Interviewer: The target is a DUF1659 domain-containing protein from Anaerovibrio.

Target sequence: MSTLMDNHSTLKLKLETGTNAKGDATCSTKSFGGINPGLTDDELLGIADGLAGLQSHALAEVDRVDTSVLSA

Starting antibody Fv, numbered sequentially along each chain: VH: QVHLQQSGAELLRPGTSVKMSCKASGYTFTSYVMGWTKQRPGHGLEWIGDILPNIDRVNYNEKFKGKATLTADKSSSTAYMQFSSLTSEDSAIYYCARRGNNEYGPNQMDYWGQGTSVTVSS VL: DIILTQDELSNPVTSGESVSISCRSSKSLSFIEGYDLLNWFLQRPGQSPQLLIYLASNRYSGVSDRFSGSGSGTDFTLEISRVKAEDVGVYYCQQTLGLTATFGGGTKLEIK

Predicted starting complex, target first:
Amino acid sequence: MSTLMDNHSTLKLKLETGTNAKGDATCSTKSFGGINPGLTDDELLGIADGLAGLQSHALAEVDRVDTSVLSA
Amino acid sequence: QVHLQQSGAELLRPGTSVKMSCKASGYTFTSYVMGWTKQRPGHGLEWIGDILPNIDRVNYNEKFKGKATLTADKSSSTAYMQFSSLTSEDSAIYYCARRGNNEYGPNQMDYWGQGTSVTVSS
Amino acid sequence: DIILTQDELSNPVTSGESVSISCRSSKSLSFIEGYDLLNWFLQRPGQSPQLLIYLASNRYSGVSDRFSGSGSGTDFTLEISRVKAEDVGVYYCQQTLGLTATFGGGTKLEIK
């Protein structure tokens, strides 16, 4: 059992979709909840690289969001 | 119609280098990771590394860092692997393989090249 | 490093029998619940490896329904029913968790 009962991890892929009228890059985010919290950052980056291969857009950013309950 | 065509067999001397190629067709080259594996006679498959051509991201098996160099030419849809400082241990068949994916899935190697045989003569 | 261990088959298999091939991982291969990053390949003599199973249990397009993958976490099994001569070769499991992609040592299937 982990020290935290409700560990949750989300993988977010920030994909470049174009540029806006100001010339700034525009992006959309794909989120994958329920990620095994025991995955390392390098493992998640490799998964993200593969998932990006299905996208027509460049991968701008990969985020890992971990959420934990400290007290019940 | 996904096809991976690898360069021909190589006979090389120890201490030299070799650069082999893997030309992709039938899919968008920059959208898929290209992986490389080594198979010595009578041995299993050993992952060398992979490259995502879209952003030139390369990942190496630690064993092959400094030994292998992976590159890609987007204009010709060709991945390359260069081995340096060849020894008899490098005599093997080398495969390229596309790492396919679905929206929810992993990077599985769904299409493989025919292999490049490398022989390092003593 | 993630180590994948495959057991050897003790004897050649009789044509028409079923066989189970095991793969054990030193680390959980779960990406998301129900999505284990474990693939199975067959390499027939003199050929490139071919993908059979991905995500532990999904048959790749064109693969016979005689092949079935199961397991999760660290323990995985490839089942082959009604074994045929064309099934002869070496079966490899592979993990694709993260930036690495390691293979098991392979399990040779022979028919007597």

Designer: All structures and outcomes here are computed predictions, with no experimental confirmation.

Interviewer: The first variant combines H:S31→T, H:N102→L and L:G98→F. The old heavy-chain residues graze target L54, and the light-chain glycine brushes target E43, G46 and I47. What happens?

Designer: The modelled interaction holds level, so the baseline stays. H:L102 packs against target K30, L51 and Q55, and L:F98 against G46 and I47. But the pose shifts and H:R57 loses its salt bridge to target D49, perhaps cancelling the gains.

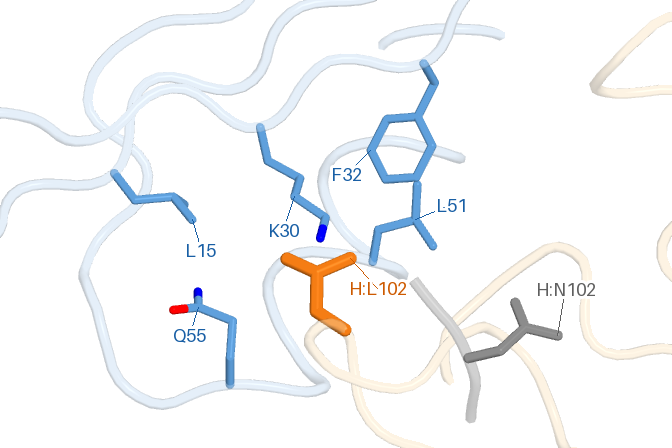
H:N102→L near target K30, L51 and Q55, with the old binder overlaid on the new pose; old side chains are gray, new ones orange and target residues blue. Throughout, dashed lines are the polar contacts of just the one model drawn; the discussion ignores those that don't recur across predictions.

Interviewer: What about H:N101→F with L:K27→Y? The asparagine rests on target L54; the lysine bonds to target E43 and the G38 backbone.

Designer: Again the modelled interaction is about unchanged. In a shifted pose, H:F101 reaches target K30, F32 and L51, while L:Y27 lies against E43. The salt bridges to E43 and D49 disappear, so packing seems merely to replace polar contacts.

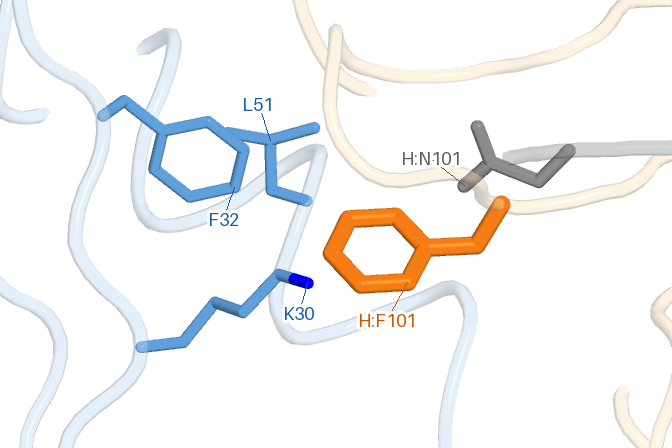
H:N101→F near target K30, F32 and L51, with the old binder overlaid on the new pose.

Interviewer: Suppose H:N101→F comes with H:N107→I and L:L97→N. H:N107 skims target G50, and L:L97 packs against target L39 and E43.

Designer: The modelled interaction gets weaker, with no reliable pose. H:F101 was tolerated before, so suspicion falls on the others, perhaps on putting a polar amide against target L39.

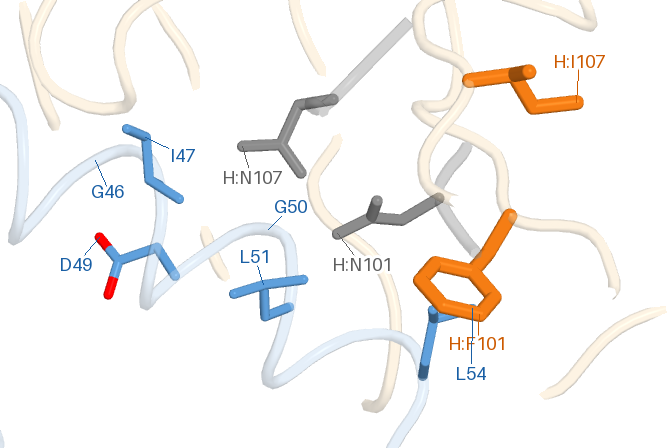
H:N101→F and H:N107→I overlaid on the earlier pose, near target G50, L51 and L54.

Interviewer: Next are H:S31→G, H:R57→Y and L:L99→V. These positions respectively graze target L54, pair with D49 and cover G46.

Designer: This weakens the modelled interaction and leaves the pose uncertain. Tyrosine cannot form arginine's salt bridge and valine has less reach than leucine, but the effects cannot be separated.

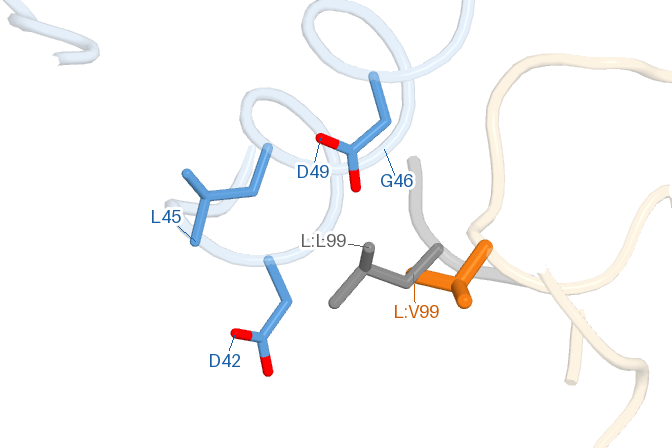
L:L99→V beside target L45, G46 and D49.

Interviewer: And H:Y32→F alone, where the tyrosine has no steady target contact?

Designer: It makes little difference to the modelled interaction. The ring just brushes target G53, and H:N59 gains a hydrogen bond to D49. The hydroxyl appears dispensable.

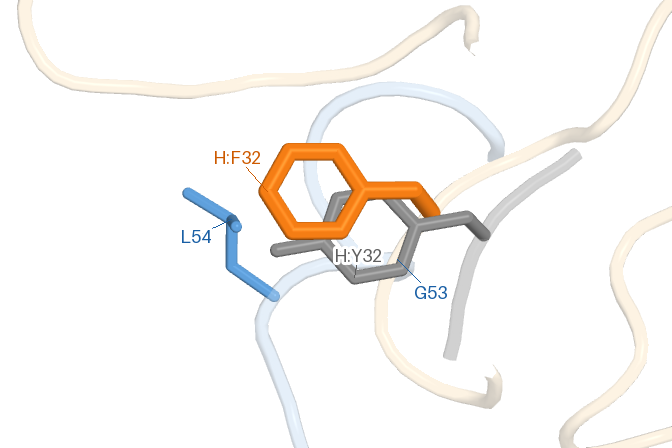
H:Y32→F beside target G53 and L54.

Interviewer: L:I32 lies against the target loop at G34 and I35. What does L:I32→Y do?

Designer: The modelled interaction stays much the same. Tyrosine keeps only the I35 contact, while neighbouring L:F31 picks up target F32, apparently an even trade.

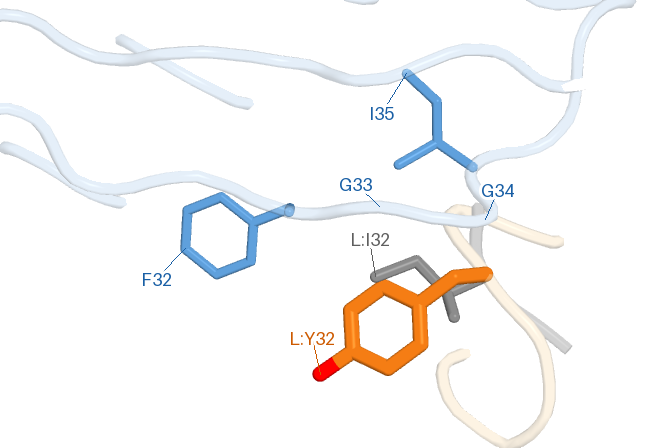
L:I32→Y beside target F32, G34 and I35.

Interviewer: Now H:V33→Y with L:F31→E. The valine has no steady contact. The phenylalanine packs against target L11, I35 and I47, and its backbone hydrogen-bonds with that of N36.

Designer: The modelled interaction gets far weaker, and no dependable pose emerges. Burying a charge among those hydrophobic residues is probably costly, though H:Y33 may contribute.

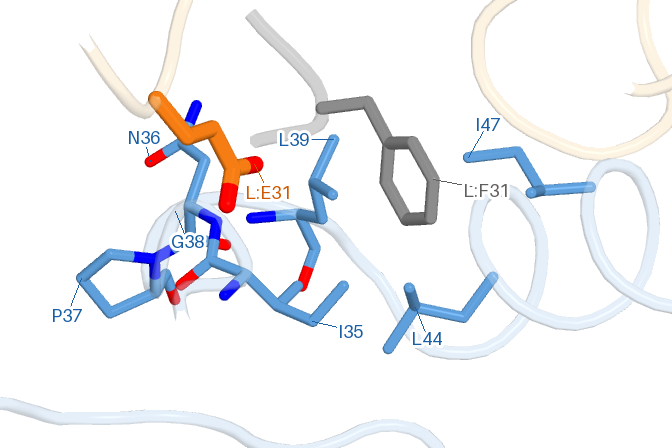
L:F31→E overlaid on the earlier pose, near target I35, N36 and I47.

Interviewer: Take H:R99→K, L:S30→A and L:L99→Y. The arginine has no lasting contact, the serine's backbone bonds to target N36, and the leucine covers target G46.

Designer: Here the modelled interaction gets stronger, and all three enter the baseline. L:Y99 spreads across L45, G46 and D49 of the target helix, and H:P106 gains contact with L51. L:A30 keeps the backbone bond, while H:K99 stays out of contact. Glycine leaves room on a helix for a flat ring, so the tyrosine is a plausible cause, though it is not isolated.

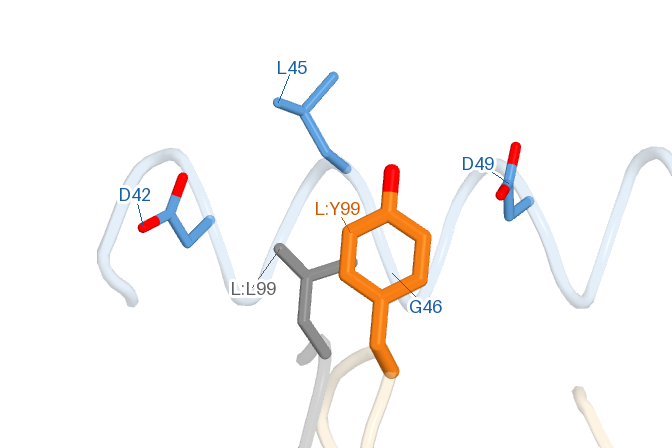
L:L99→Y beside target L45, G46 and D49.

Interviewer: How about L:L97→P, replacing the leucine against target L39 and E43?

Designer: A much weaker modelled interaction results, without a trustworthy pose. Proline restricts the backbone and lacks an amide hydrogen, so it may distort this CDR-L3 loop.

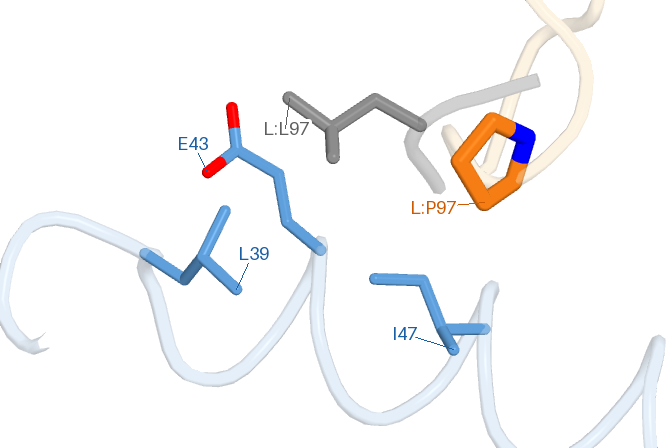
L:L97→P overlaid on the earlier pose, near target L39, E43 and I47.

Interviewer: Then L:Y99→R, at the ring covering target L45, G46 and D49?

Designer: The modelled interaction is comparable, and the baseline keeps tyrosine. Arginine forms a salt bridge with D49, which seems to compensate for the lost packing.

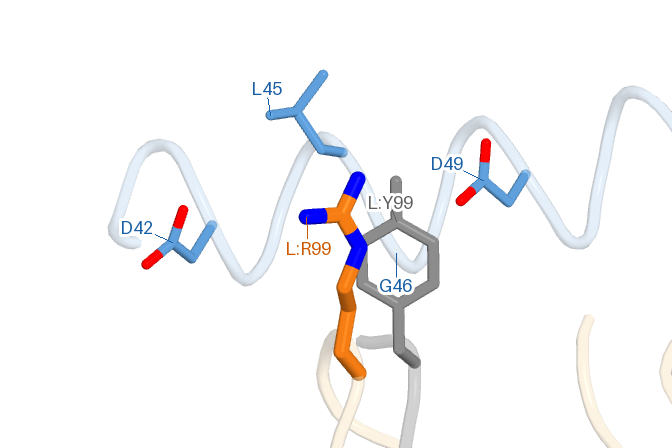
L:Y99→R beside target L45, G46 and D49.

Interviewer: Consider H:N107→D with L:L97→V. The asparagine skims target G46 and G50; the leucine touches L39 and E43.

Designer: No real change shows in the modelled interaction. H:D107 still skims G50, and L:V97 keeps E43 but loses L39. A smaller hydrophobic residue apparently suffices there.

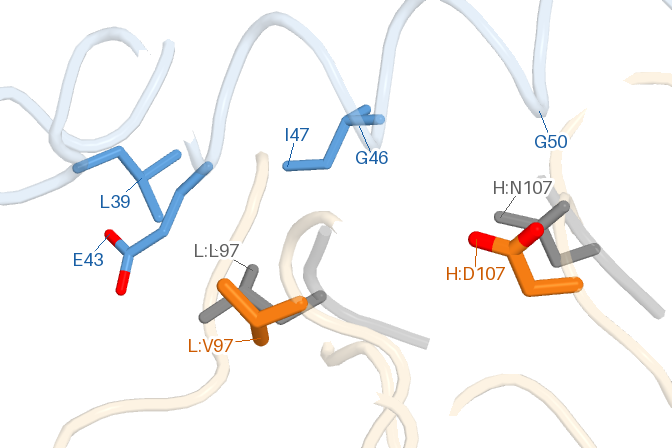
L:L97→V and H:N107→D near target L39, E43 and G50.

Interviewer: What of L:F31→I alone? That ring now contacts target L11, F32, I35 and I47, beside the backbone bond to N36.

Designer: The modelled interaction weakens sharply, leaving no credible pose. Hydrophobicity alone seems insufficient: shorter, branched isoleucine probably cannot fill the space the ring occupies.

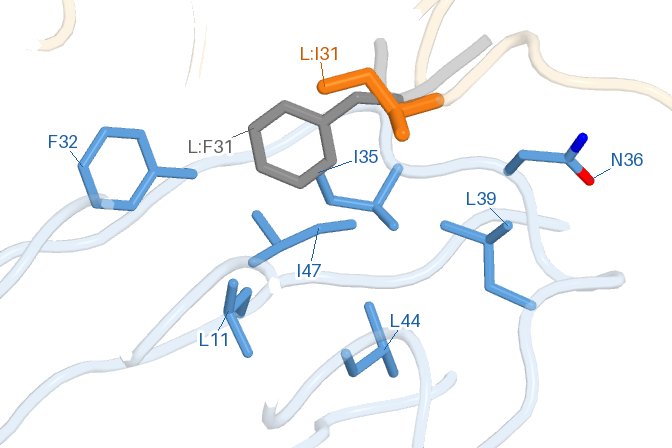
L:F31→I among target L11, F32, I35 and I47.

Interviewer: And H:G100→L with L:G98→A? The first glycine grazes target L54, the second E43, G46 and I47.

Designer: The pair makes the modelled interaction weaker. H:L100 finds no steady contact, L:A98 only brushes E43, and L:Y99 loses its hold on the helix. Either swap may alter a loop's shape, but simple crowding at L:98 is doubtful, since phenylalanine was accommodated there in a shifted pose.

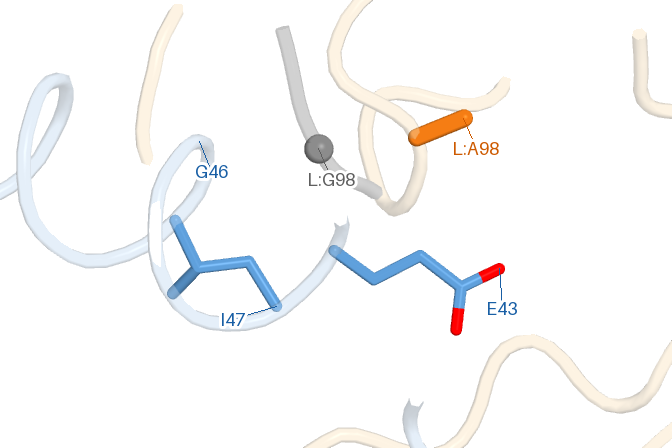
L:G98→A beside target E43, G46 and I47.

Interviewer: In this baseline, H:S31 shares a backbone hydrogen bond with target Q55. What follows from H:S31→Y?

Designer: The modelled interaction strengthens, and the swap is kept. Tyrosine packs against target S56, H:N101 bonds to the L51 backbone, and H:Y104 meets F32. The larger side chain may help settle the heavy chain against the target.

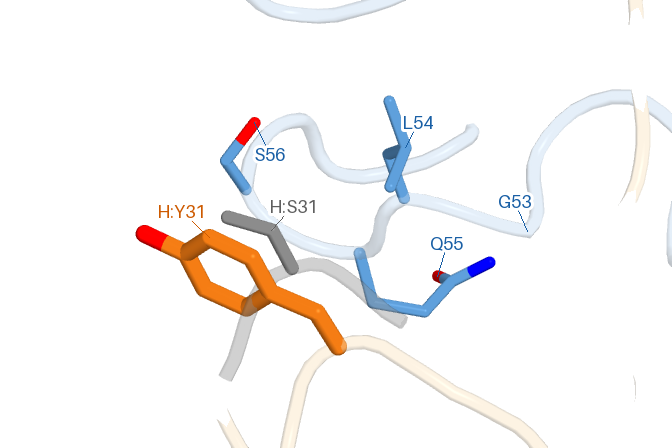
H:S31→Y beside target L54, Q55 and S56.

Interviewer: What about H:Y32→G with L:Y99→F? The first ring now rests on target L54, the second on L45, G46 and D49.

Designer: They give a stronger modelled interaction and become the baseline. L:F99 keeps the same contacts without a hydroxyl. H:G32 hardly touches L54, but H:Y27 and H:R98 now pack there and H:Y31 bonds to its backbone, although H:N101 loses its bond to L51. Removing the ring may let these neighbours close in, but neither swap can claim sole credit.

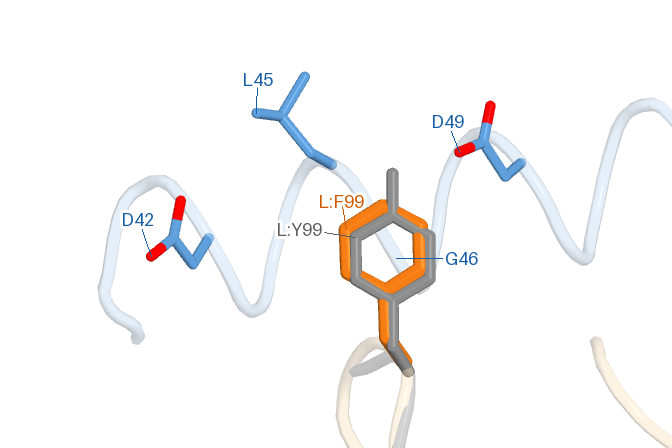
L:Y99→F beside target L45, G46 and D49.

Interviewer: And L:D36→S with L:F99→L? The aspartate has no steady contact, while the ring covers target L45, G46 and D49.

Designer: The modelled interaction becomes far weaker, with no convincing pose, so the baseline stands. Leucine may cover less of the helix, yet the starting design managed with it. L:D36 might support its own loop; the contacts don't settle this.

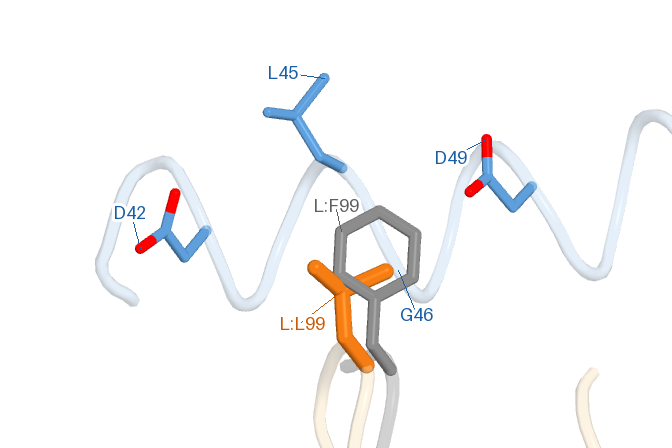
L:F99→L beside target L45, G46 and D49.

Interviewer: Which design comes out best?

Designer: The one carrying H:S31→Y, H:Y32→G, H:R99→K, L:S30→A and L:L99→F. Its modelled interaction is far stronger than at the start, though the predicted interface is only moderately certain.

Final sequences: VH: QVHLQQSGAELLRPGTSVKMSCKASGYTFTYGVMGWTKQRPGHGLEWIGDILPNIDRVNYNEKFKGKATLTADKSSSTAYMQFSSLTSEDSAIYYCARKGNNEYGPNQMDYWGQGTSVTVSS VL: DIILTQDELSNPVTSGESVSISCRSSKSLAFIEGYDLLNWFLQRPGQSPQLLIYLASNRYSGVSDRFSGSGSGTDFTLEISRVKAEDVGVYYCQQTLGFTATFGGGTKLEIK

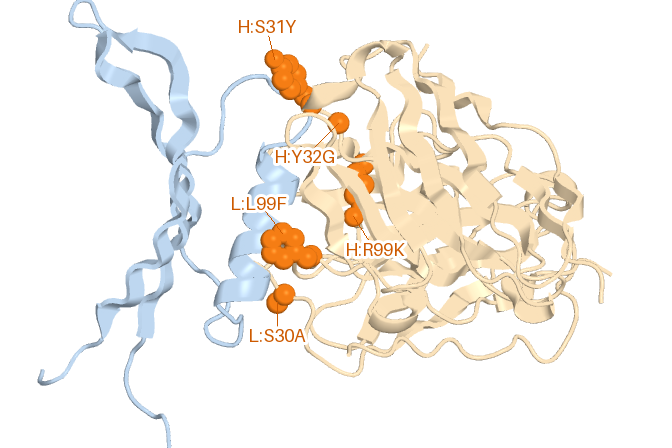
The final complex, with the target pale blue, the binder pale orange and side chains that differ from the start as orange spheres.

Interviewer: So what does this target want from a binder?

Designer: The predictions favor phenylalanine at L:31, set among target L11, F32, I35, I47 and L51, with backbone bonds from L:30 and L:31 to N36. Along the target helix, they favor a ring at L:99 over G46, though arginine reaching D49 does about as well as tyrosine. Leucine or valine suits L:97, while L:K27 and H:R57 complement target E43 and D49. At the target's L54 to S56 loop, they favor tyrosine at H:31, possibly helped by a small neighbour at H:32.

They disfavor losing the ring at L:31 or putting proline at L:97. Less certainly, they argue against changing H:G100 and L:G98 together, or L:D36 and L:F99 together.